The target is the transcription elongation factor GreA from Mycoplasmatota.

Target sequence: MEEKNKIYLTQETIKKYEEEKWHLINVERPAVILEIKEARQQGDLSENAEYDAAREKQGQIEDRITELENILSNAISIQESHSDKIGLGSVVRILNQSTGKERTFKIVGSFDTDPTQNKISYESPLAKSIIGFSKGDVVEIDAPDKYTTKILSVNDK

Starting binder: MSREERREMLERQMEELQEEFRKFMRENRYGPFGSSSESIREYERLKRMYNWLILMLFALESQ

Structure prediction before any mutation:
Amino acid sequence: MEEKNKIYLTQETIKKYEEEKWHLINVERPAVILEIKEARQQGDLSENAEYDAAREKQGQIEDRITELENILSNAISIQESHSDKIGLGSVVRILNQSTGKERTFKIVGSFDTDPTQNKISYESPLAKSIIGFSKGDVVEIDAPDKYTTKILSVNDK
Amino acid sequence: MSREERREMLERQMEELQEEFRKFMRENRYGPFGSSSESIREYERLKRMYNWLILMLFALESQ
Repeated sequence: MEEKNKIYLTQETIKKYEEEKWHLINVERPAVILEIKEARQQGDLSENAEYDAAREKQGQIEDRITELENILSNAISIQESHSDKIGLGSVVRILNQSTGKERTFKIVGSFDTDPTQNKISYESPLAKSIIGFSKGDVVEIDAPDKYTTKILSVNDK
Repeated sequence: MSREERREMLERQMEELQEEFRKFMRENRYGPFGSSSESIREYERLKRMYNWLILMLFALESQ
């Protein structure tokens, strides 16, 4: 039996990958097939740089389609969380009790990490330390200089 | 290095990381999965840097 890894993606990212797959299948693949046909019309295939380039491009297109099919078949959509407990998809506000600093972030899948939108991976040390806890809990963060945080809210509650 | 100097250095690194991430997204139309294996490795590097920087900055920042 094949062992499959689950891939956690936002709905937005799944849509982007479905659009890319559609574009590859309906636009890029037909275009490169035409390029190959036109290169064949130049004659000698053994010394035809345009034919070789078109065949390489075709391989890249087919490889990408296969990769996207695998990603999408293993994808699990991250939904907005309604839980009191911190988990994948949670929006969490936490307080470093030593410094008084607050941070708000969203816990996302490994492929949706985005430092410009405060989206951290559920696999990150910070997220791992707080997953499973609830508002009011005080949690030690597993860092080189360990510190404690208080969970101020989970999903704005 | 003082605690304040360390914090300032990490903040500069976070700003640089955010700009690298924006550049990555401009160059990779469909995000990390819309890219070559080279681009996937670059995304993984940026992600590892972010995981480290956010952890260390939160330890040092004050309100």

All structures and changes in binding described here come from computation, not from experiment.

The first mutant, L55F/E61D, is predicted to diminish binding sharply and cannot be placed reliably on the target. In the starting design, L55 of the second helix fits against the target's P125 and A143, with a backbone hydrogen bond to Y147, while E61 in the tail forms a salt bridge with the target's R103. Phenylalanine may be too bulky, or aspartate too short. The start remains the working design.

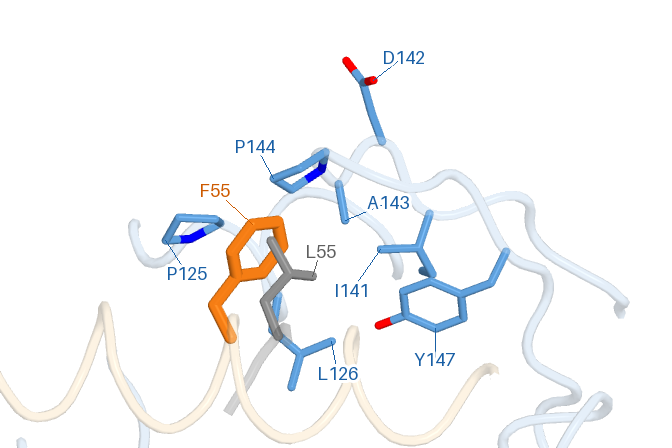
L55F beside the target's P125, A143 and Y147, with the old side chain gray, the new one orange and target residues blue. Each close-up shows one of several predicted models, with close polar atoms joined by dashes; the text goes by what most predictions agree on, which may be fewer bonds.

With Y30V/Y50D/N51H, predicted affinity is far lower, again without a dependable model of the complex. The binder's Y30 had rested on the target's K16 and E20, Y50 on T113, P115 and I120, and N51 on S124. Trading the Y50 ring for a carboxylate beside proline and isoleucine seems especially costly, though the swaps cannot be separated.

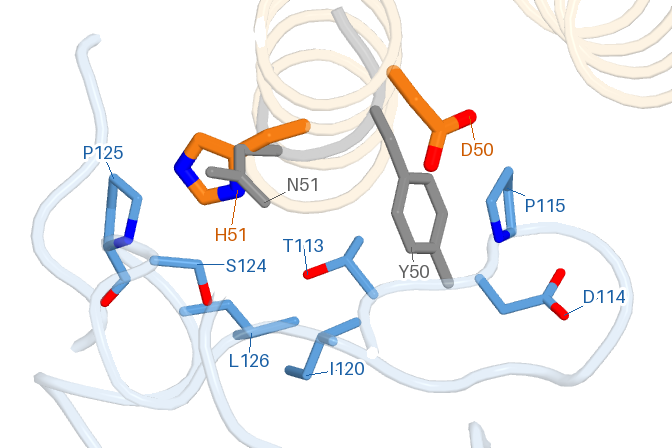
Y50D/N51H laid onto the earlier pose, near the target's T113, P115, I120 and S124.

M56S/E61D gives lower predicted affinity. The small, polar serine loses the hold that methionine had on the target's P144. D61 still pairs with the target's R103 but gives up K101, and the binder's N51 and I54 lose touch with S124 and R103. Since the salt bridge survives, I suspect the thinner packing along the second helix.

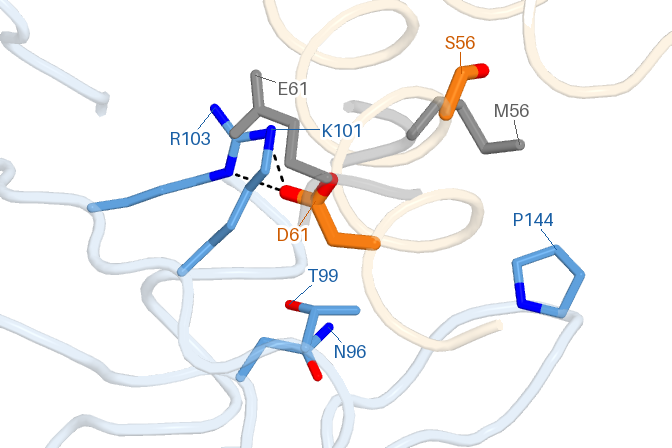
M56S/E61D with the target's T99, K101, R103 and P144.

P32W/K47T/Y50R is predicted to diminish binding greatly, leaving its position on the target uncertain. The binder's P32 only grazed the target's F111, but K47 donated a hydrogen bond to the S110 backbone, which threonine is probably too short to reach. Y50 has now been replaced by either charge in an unfavorable mutant, consistent with a need for an uncharged ring against the target's P115.

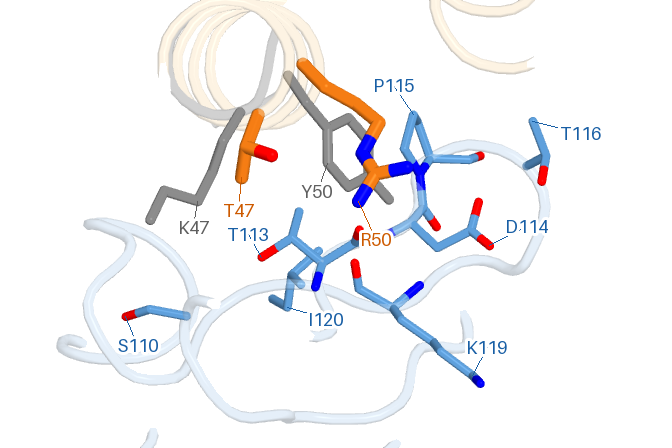
K47T/Y50R superposed on the earlier pose, with the target's S110, T113, P115 and I120.

For R29A/G34S/A59L, predicted affinity is much lower, and no trustworthy complex emerges. The binder's R29 had no lasting contact and G34 just brushed the target's R64, whereas A59 sat against the target's Y147. Leucine could crowd that ring, or the loop between the binder's helices may need its glycine to turn.

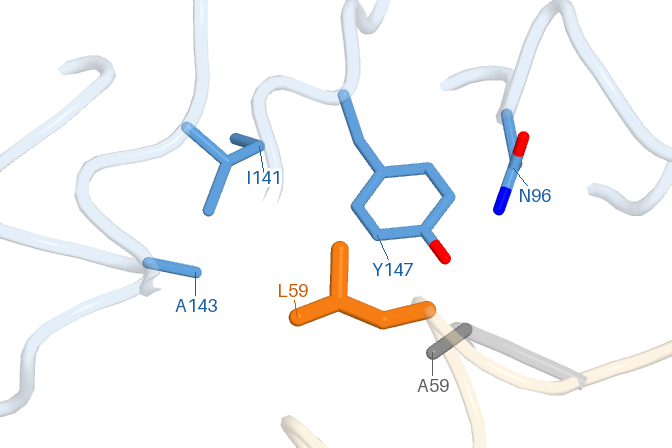
A59L near the target's N96, I141, A143 and Y147.

Q18D/P32N/S35T is predicted to diminish binding severely, with the docking left unresolved. Of these binder positions, only Q18 in the first helix was well engaged, lying against the target's P115 and T116 and hydrogen bonding to the P115 backbone. Aspartate is shorter and has no amide to donate that bond, a plausible cause, although the loop changes too.

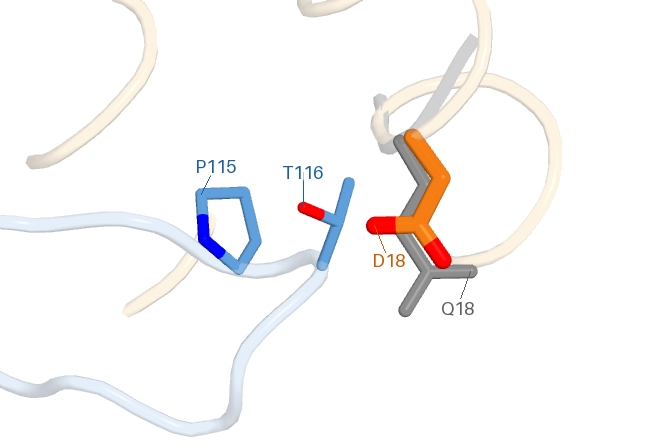
Q18D placed on the earlier pose, beside the target's P115 and T116.

F33P/S35P/Q63N is predicted to boost binding. P33 keeps the target's F111 but gives up the phenylalanine's contacts with Y17 and I71, while P35 meets R64 where serine had no regular partner. The binder's P32 and G34 gain backbone hydrogen bonds to the target's Y17 and R64, so the prolines may fix the loop in a useful shape. At the C-terminus, N63 bonds to the target's G100 backbone, whereas Q63 bonded to T99. The swaps go forward together as the new working design.

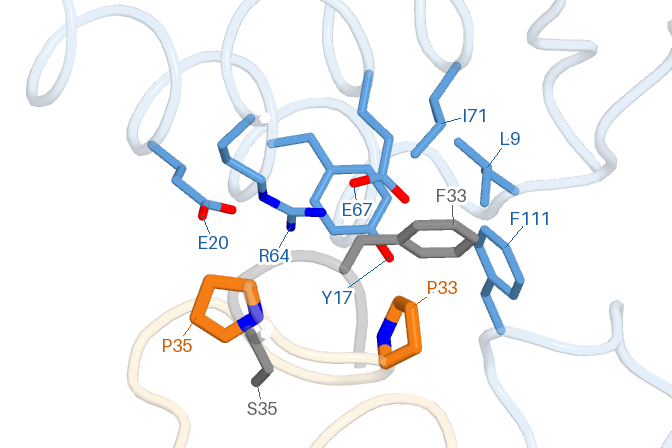
F33P/S35P among the target's Y17, R64, I71 and F111.

Against that design, Q18M/P32G/N51M has far lower predicted affinity and no well-defined binding mode. Methionine cannot make the bond from the binder's Q18 to the target's P115, and it replaces the compact, polar N51 beside the target's S124. Glycine may also loosen the loop where P32 bonded to the target's Y17. Both unfavorable mutants at binder position 18 lack the amide, which is suggestive but not proof.

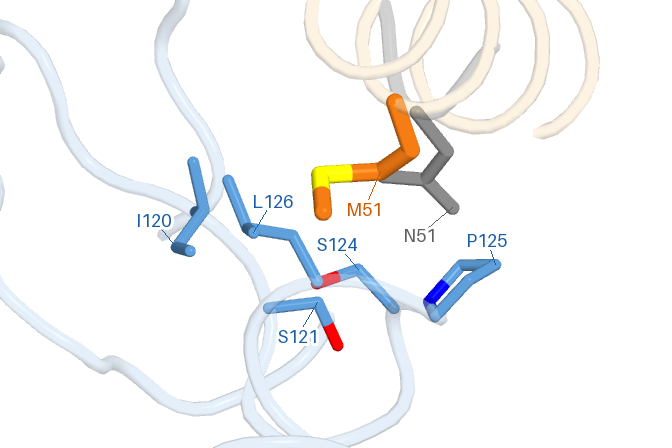
N51M overlaid on the earlier pose, near the target's S121, S124 and P125.

Y43L/M56K is predicted to diminish binding by a wide margin. The binder's Y43, in the second helix, lay against the target's F111 and hydrogen bonded to the backbone of S110, F111 and T113. Leucine keeps none of this. Lysine, like serine before it, fails to replace M56 on the target's P144, which seems to prefer a nonpolar partner. The binder's L17 and P33 also come away from the target.

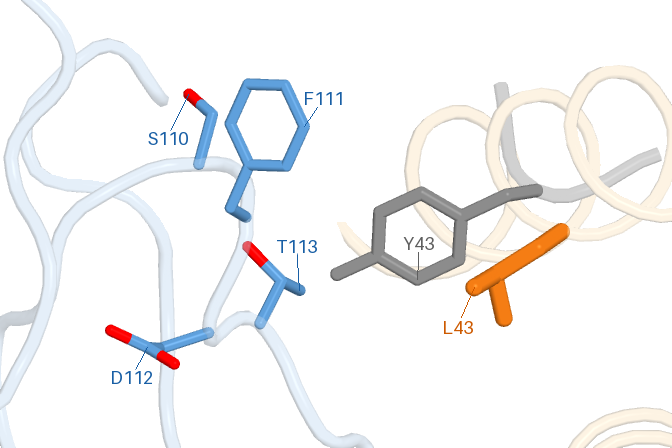
Y43L beside the target's S110, F111 and T113.

F21W/Y43W/E61Q leaves predicted affinity essentially unchanged, and the working design stays. In the first helix, W21 covers the target's D114 and P115 as phenylalanine did and extends to T113. W43 keeps the contact with F111 but loses the backbone hydrogen bonds, and Q61 still touches the target's T99 and K101 without forming salt bridges. Either those lost polar interactions are worth little or the added packing offsets them.

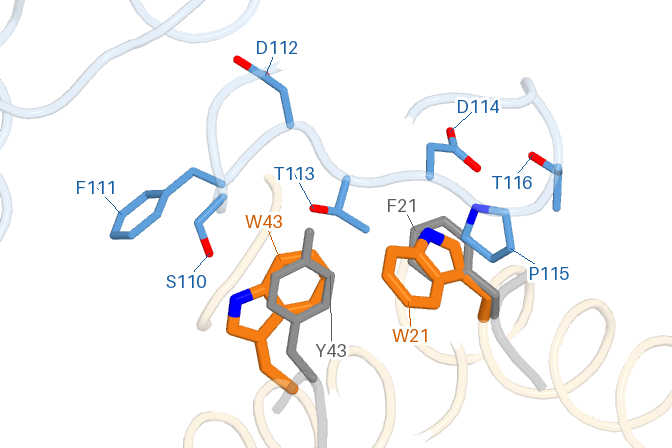
F21W/Y43W along the target's F111, T113, D114 and P115.

Predicted affinity is lower for L17N/F58I. The binder's F58, late in the second helix, sat in a pocket lined by the target's I94, L95, N96, K101, R103, Y147 and T149. Isoleucine reaches only R103, Y147 and a new neighbor, L126, and the backbone bond to N96 disappears, perhaps because its branched shape fits poorly. Meanwhile the polar N17 hardly reaches the target's P115, which leucine had covered, and Q18 loses its hydrogen bond there.

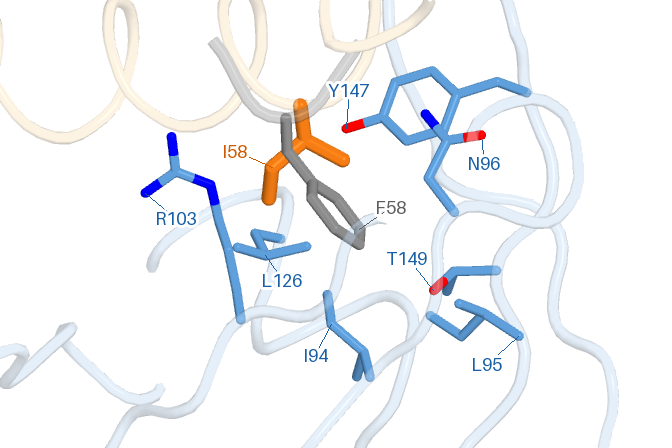
F58I among the target's I94, N96, R103, L126 and Y147.

F21W/I54L/N63R is predicted to diminish binding. Locally, W21 gains the target's T113 and a hydrogen bond to D114, and L54 adds L126 to the R103 contact that isoleucine made. R63, however, abandons the target's G100, and the binder's Y43, K47 and E61 lose hydrogen bonds. Since W21 appeared in a neutral mutant, I lean toward the other swaps as the cause.

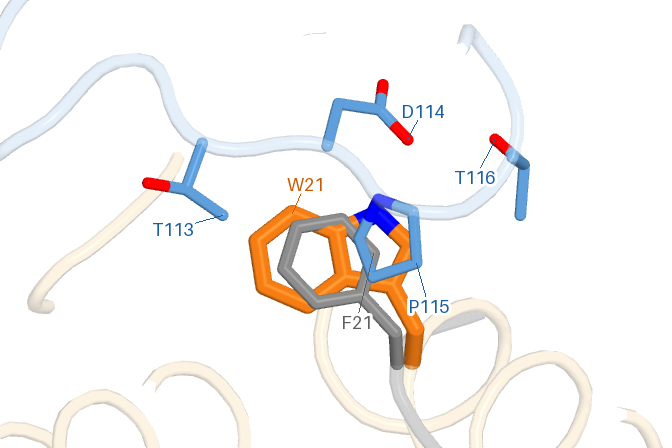
F21W next to the target's T113, D114 and P115.

R22I/I54R/L60M has much lower predicted affinity, and its placement is unreliable. The binder's R22 had leaned on the target's T116, and L60 scarcely touched T99. I54 lay against the target's R103, so arginine there would bring like charges together. That is an appealing explanation, but there is no firm model to confirm it.

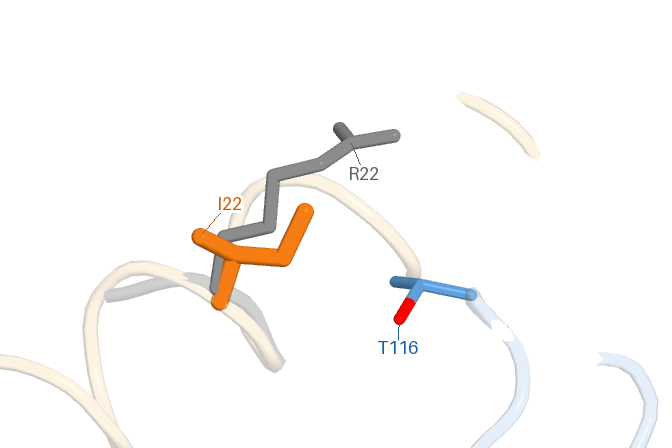
R22I mapped onto the earlier pose, beside the target's T116.

For P33K/F58L/E61P, predicted affinity holds about level, so the swaps are not kept. L58 contacts the target's I94, R103, L126 and Y147 and, unlike isoleucine, preserves the backbone bond to N96. K33 lets go of the target's F111, and the loop's bonds to Y17 and R64 vanish. P61 only rests on T99, another hint that the glutamate's salt bridges are dispensable.

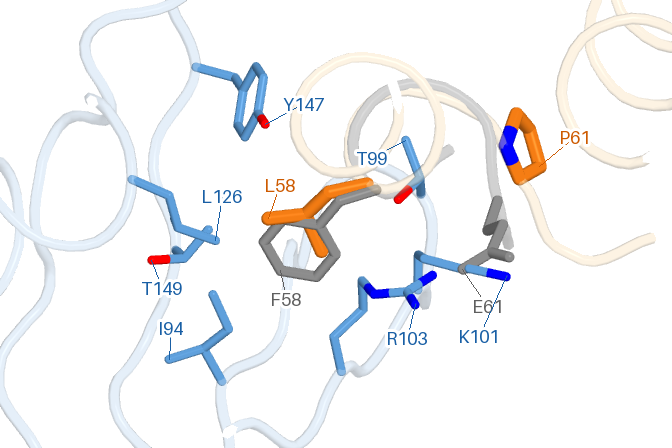
F58L/E61P with the target's I94, T99, R103, L126 and Y147.

L17Y/F58Y is predicted to diminish binding steeply and yields no convincing arrangement of the two proteins. Tyrosine at binder position 58 would push a hydroxyl into the largely nonpolar pocket by the target's I94 and Y147, perhaps without a partner. The ring at binder position 17 could equally be too large for leucine's place against the target's P115.

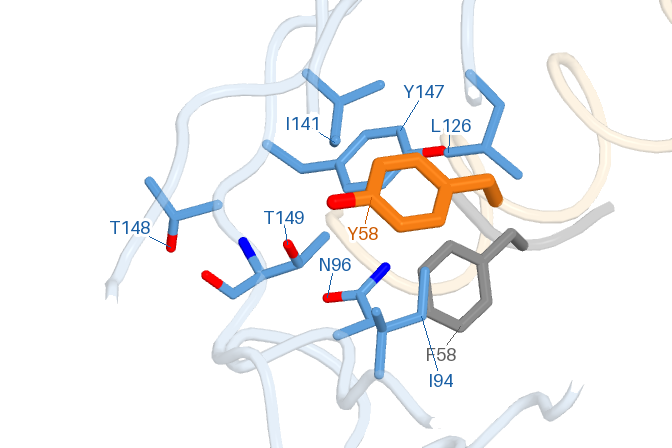
F58Y laid onto the earlier pose, among the target's I94, N96, L126 and Y147.

F21Y/P32G has higher predicted affinity and becomes the working design. Y21 preserves the ring's contacts with the target's D114 and P115 and adds a hydrogen bond to the T113 backbone, the likeliest gain. G32 drops the bond to the target's Y17, and the binder's P33, G34 and Y43 also shed interactions, while Y30 picks up the target's H23. Evidently P32G is tolerable here, which shifts suspicion in Q18M/P32G/N51M toward the methionines.

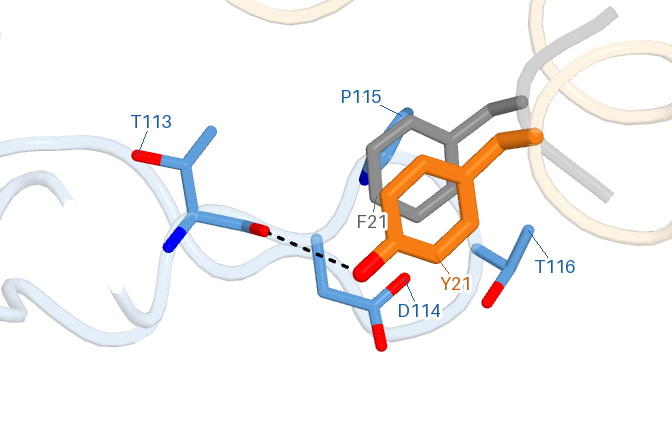
F21Y beside the target's T113, D114 and P115.

I40Q/Y43F is predicted to boost binding further and is carried forward. Q40, in the second helix, only skims the target's R64 and E67, as isoleucine skimmed E67. F43 loses the remaining hydrogen bond to the target's F111 backbone and makes only glancing contact, while the binder's Y50 gains D114. These contacts do not really explain the improvement, though glutamine may suit its charged neighbors better.

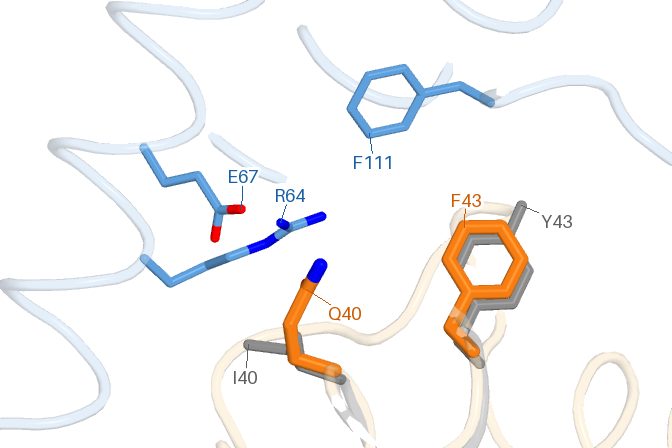
I40Q/Y43F near the target's R64, E67 and F111.

The best design overall therefore carries F21Y/P32G/F33P/S35P/I40Q/Y43F/Q63N. Its interface is confidently modelled, and its predicted affinity is far higher than that of the start.

Final binder: MSREERREMLERQMEELQEEYRKFMRENRYGGPGPSSESQREFERLKRMYNWLILMLFALESN

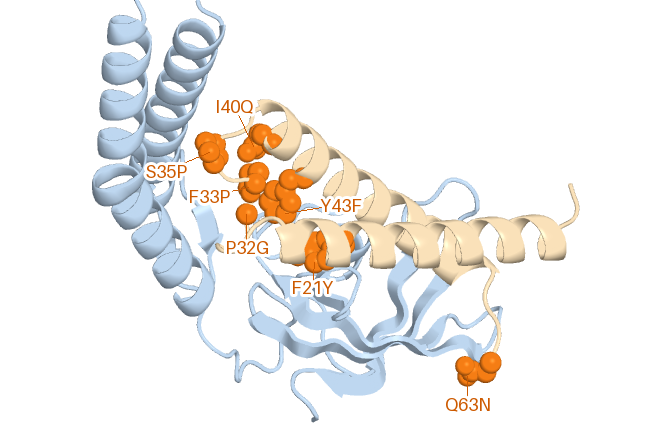
The final complex, with the target pale blue, the binder pale orange and side chains that differ from the start as orange spheres.

The predictions favor a binder that covers two main areas of GreA, with the caveat that every mutant combined swaps. Around the target's P115, they favor leucine at binder position 17, a glutamine at 18 to bond with the backbone, and aromatic rings at 21 and 50, with Y21 also bonding to T113. On the surface formed by the target's I94, R103, P125, P144 and Y147, they favor the nonpolar I54, L55 and M56 of the binder, a small A59, and phenylalanine or leucine at 58. The binder's R22, K47 and N51 border these areas and are best left alone on present evidence.

At the edges, the favored design has Y30 and prolines at 33 and 35 against the target's helices, glutamine at 40, and an asparagine at 63 that reaches the target's G100. Binder position 43 accepts several aromatic rings and does not seem to need a hydroxyl, and the charge at 61 appears optional. What to avoid, as far as the predictions go, is charge at binder positions 50, 54 or 56, loss of the amide at 18, extra bulk at 17, 55 or 59, and isoleucine or tyrosine at 58.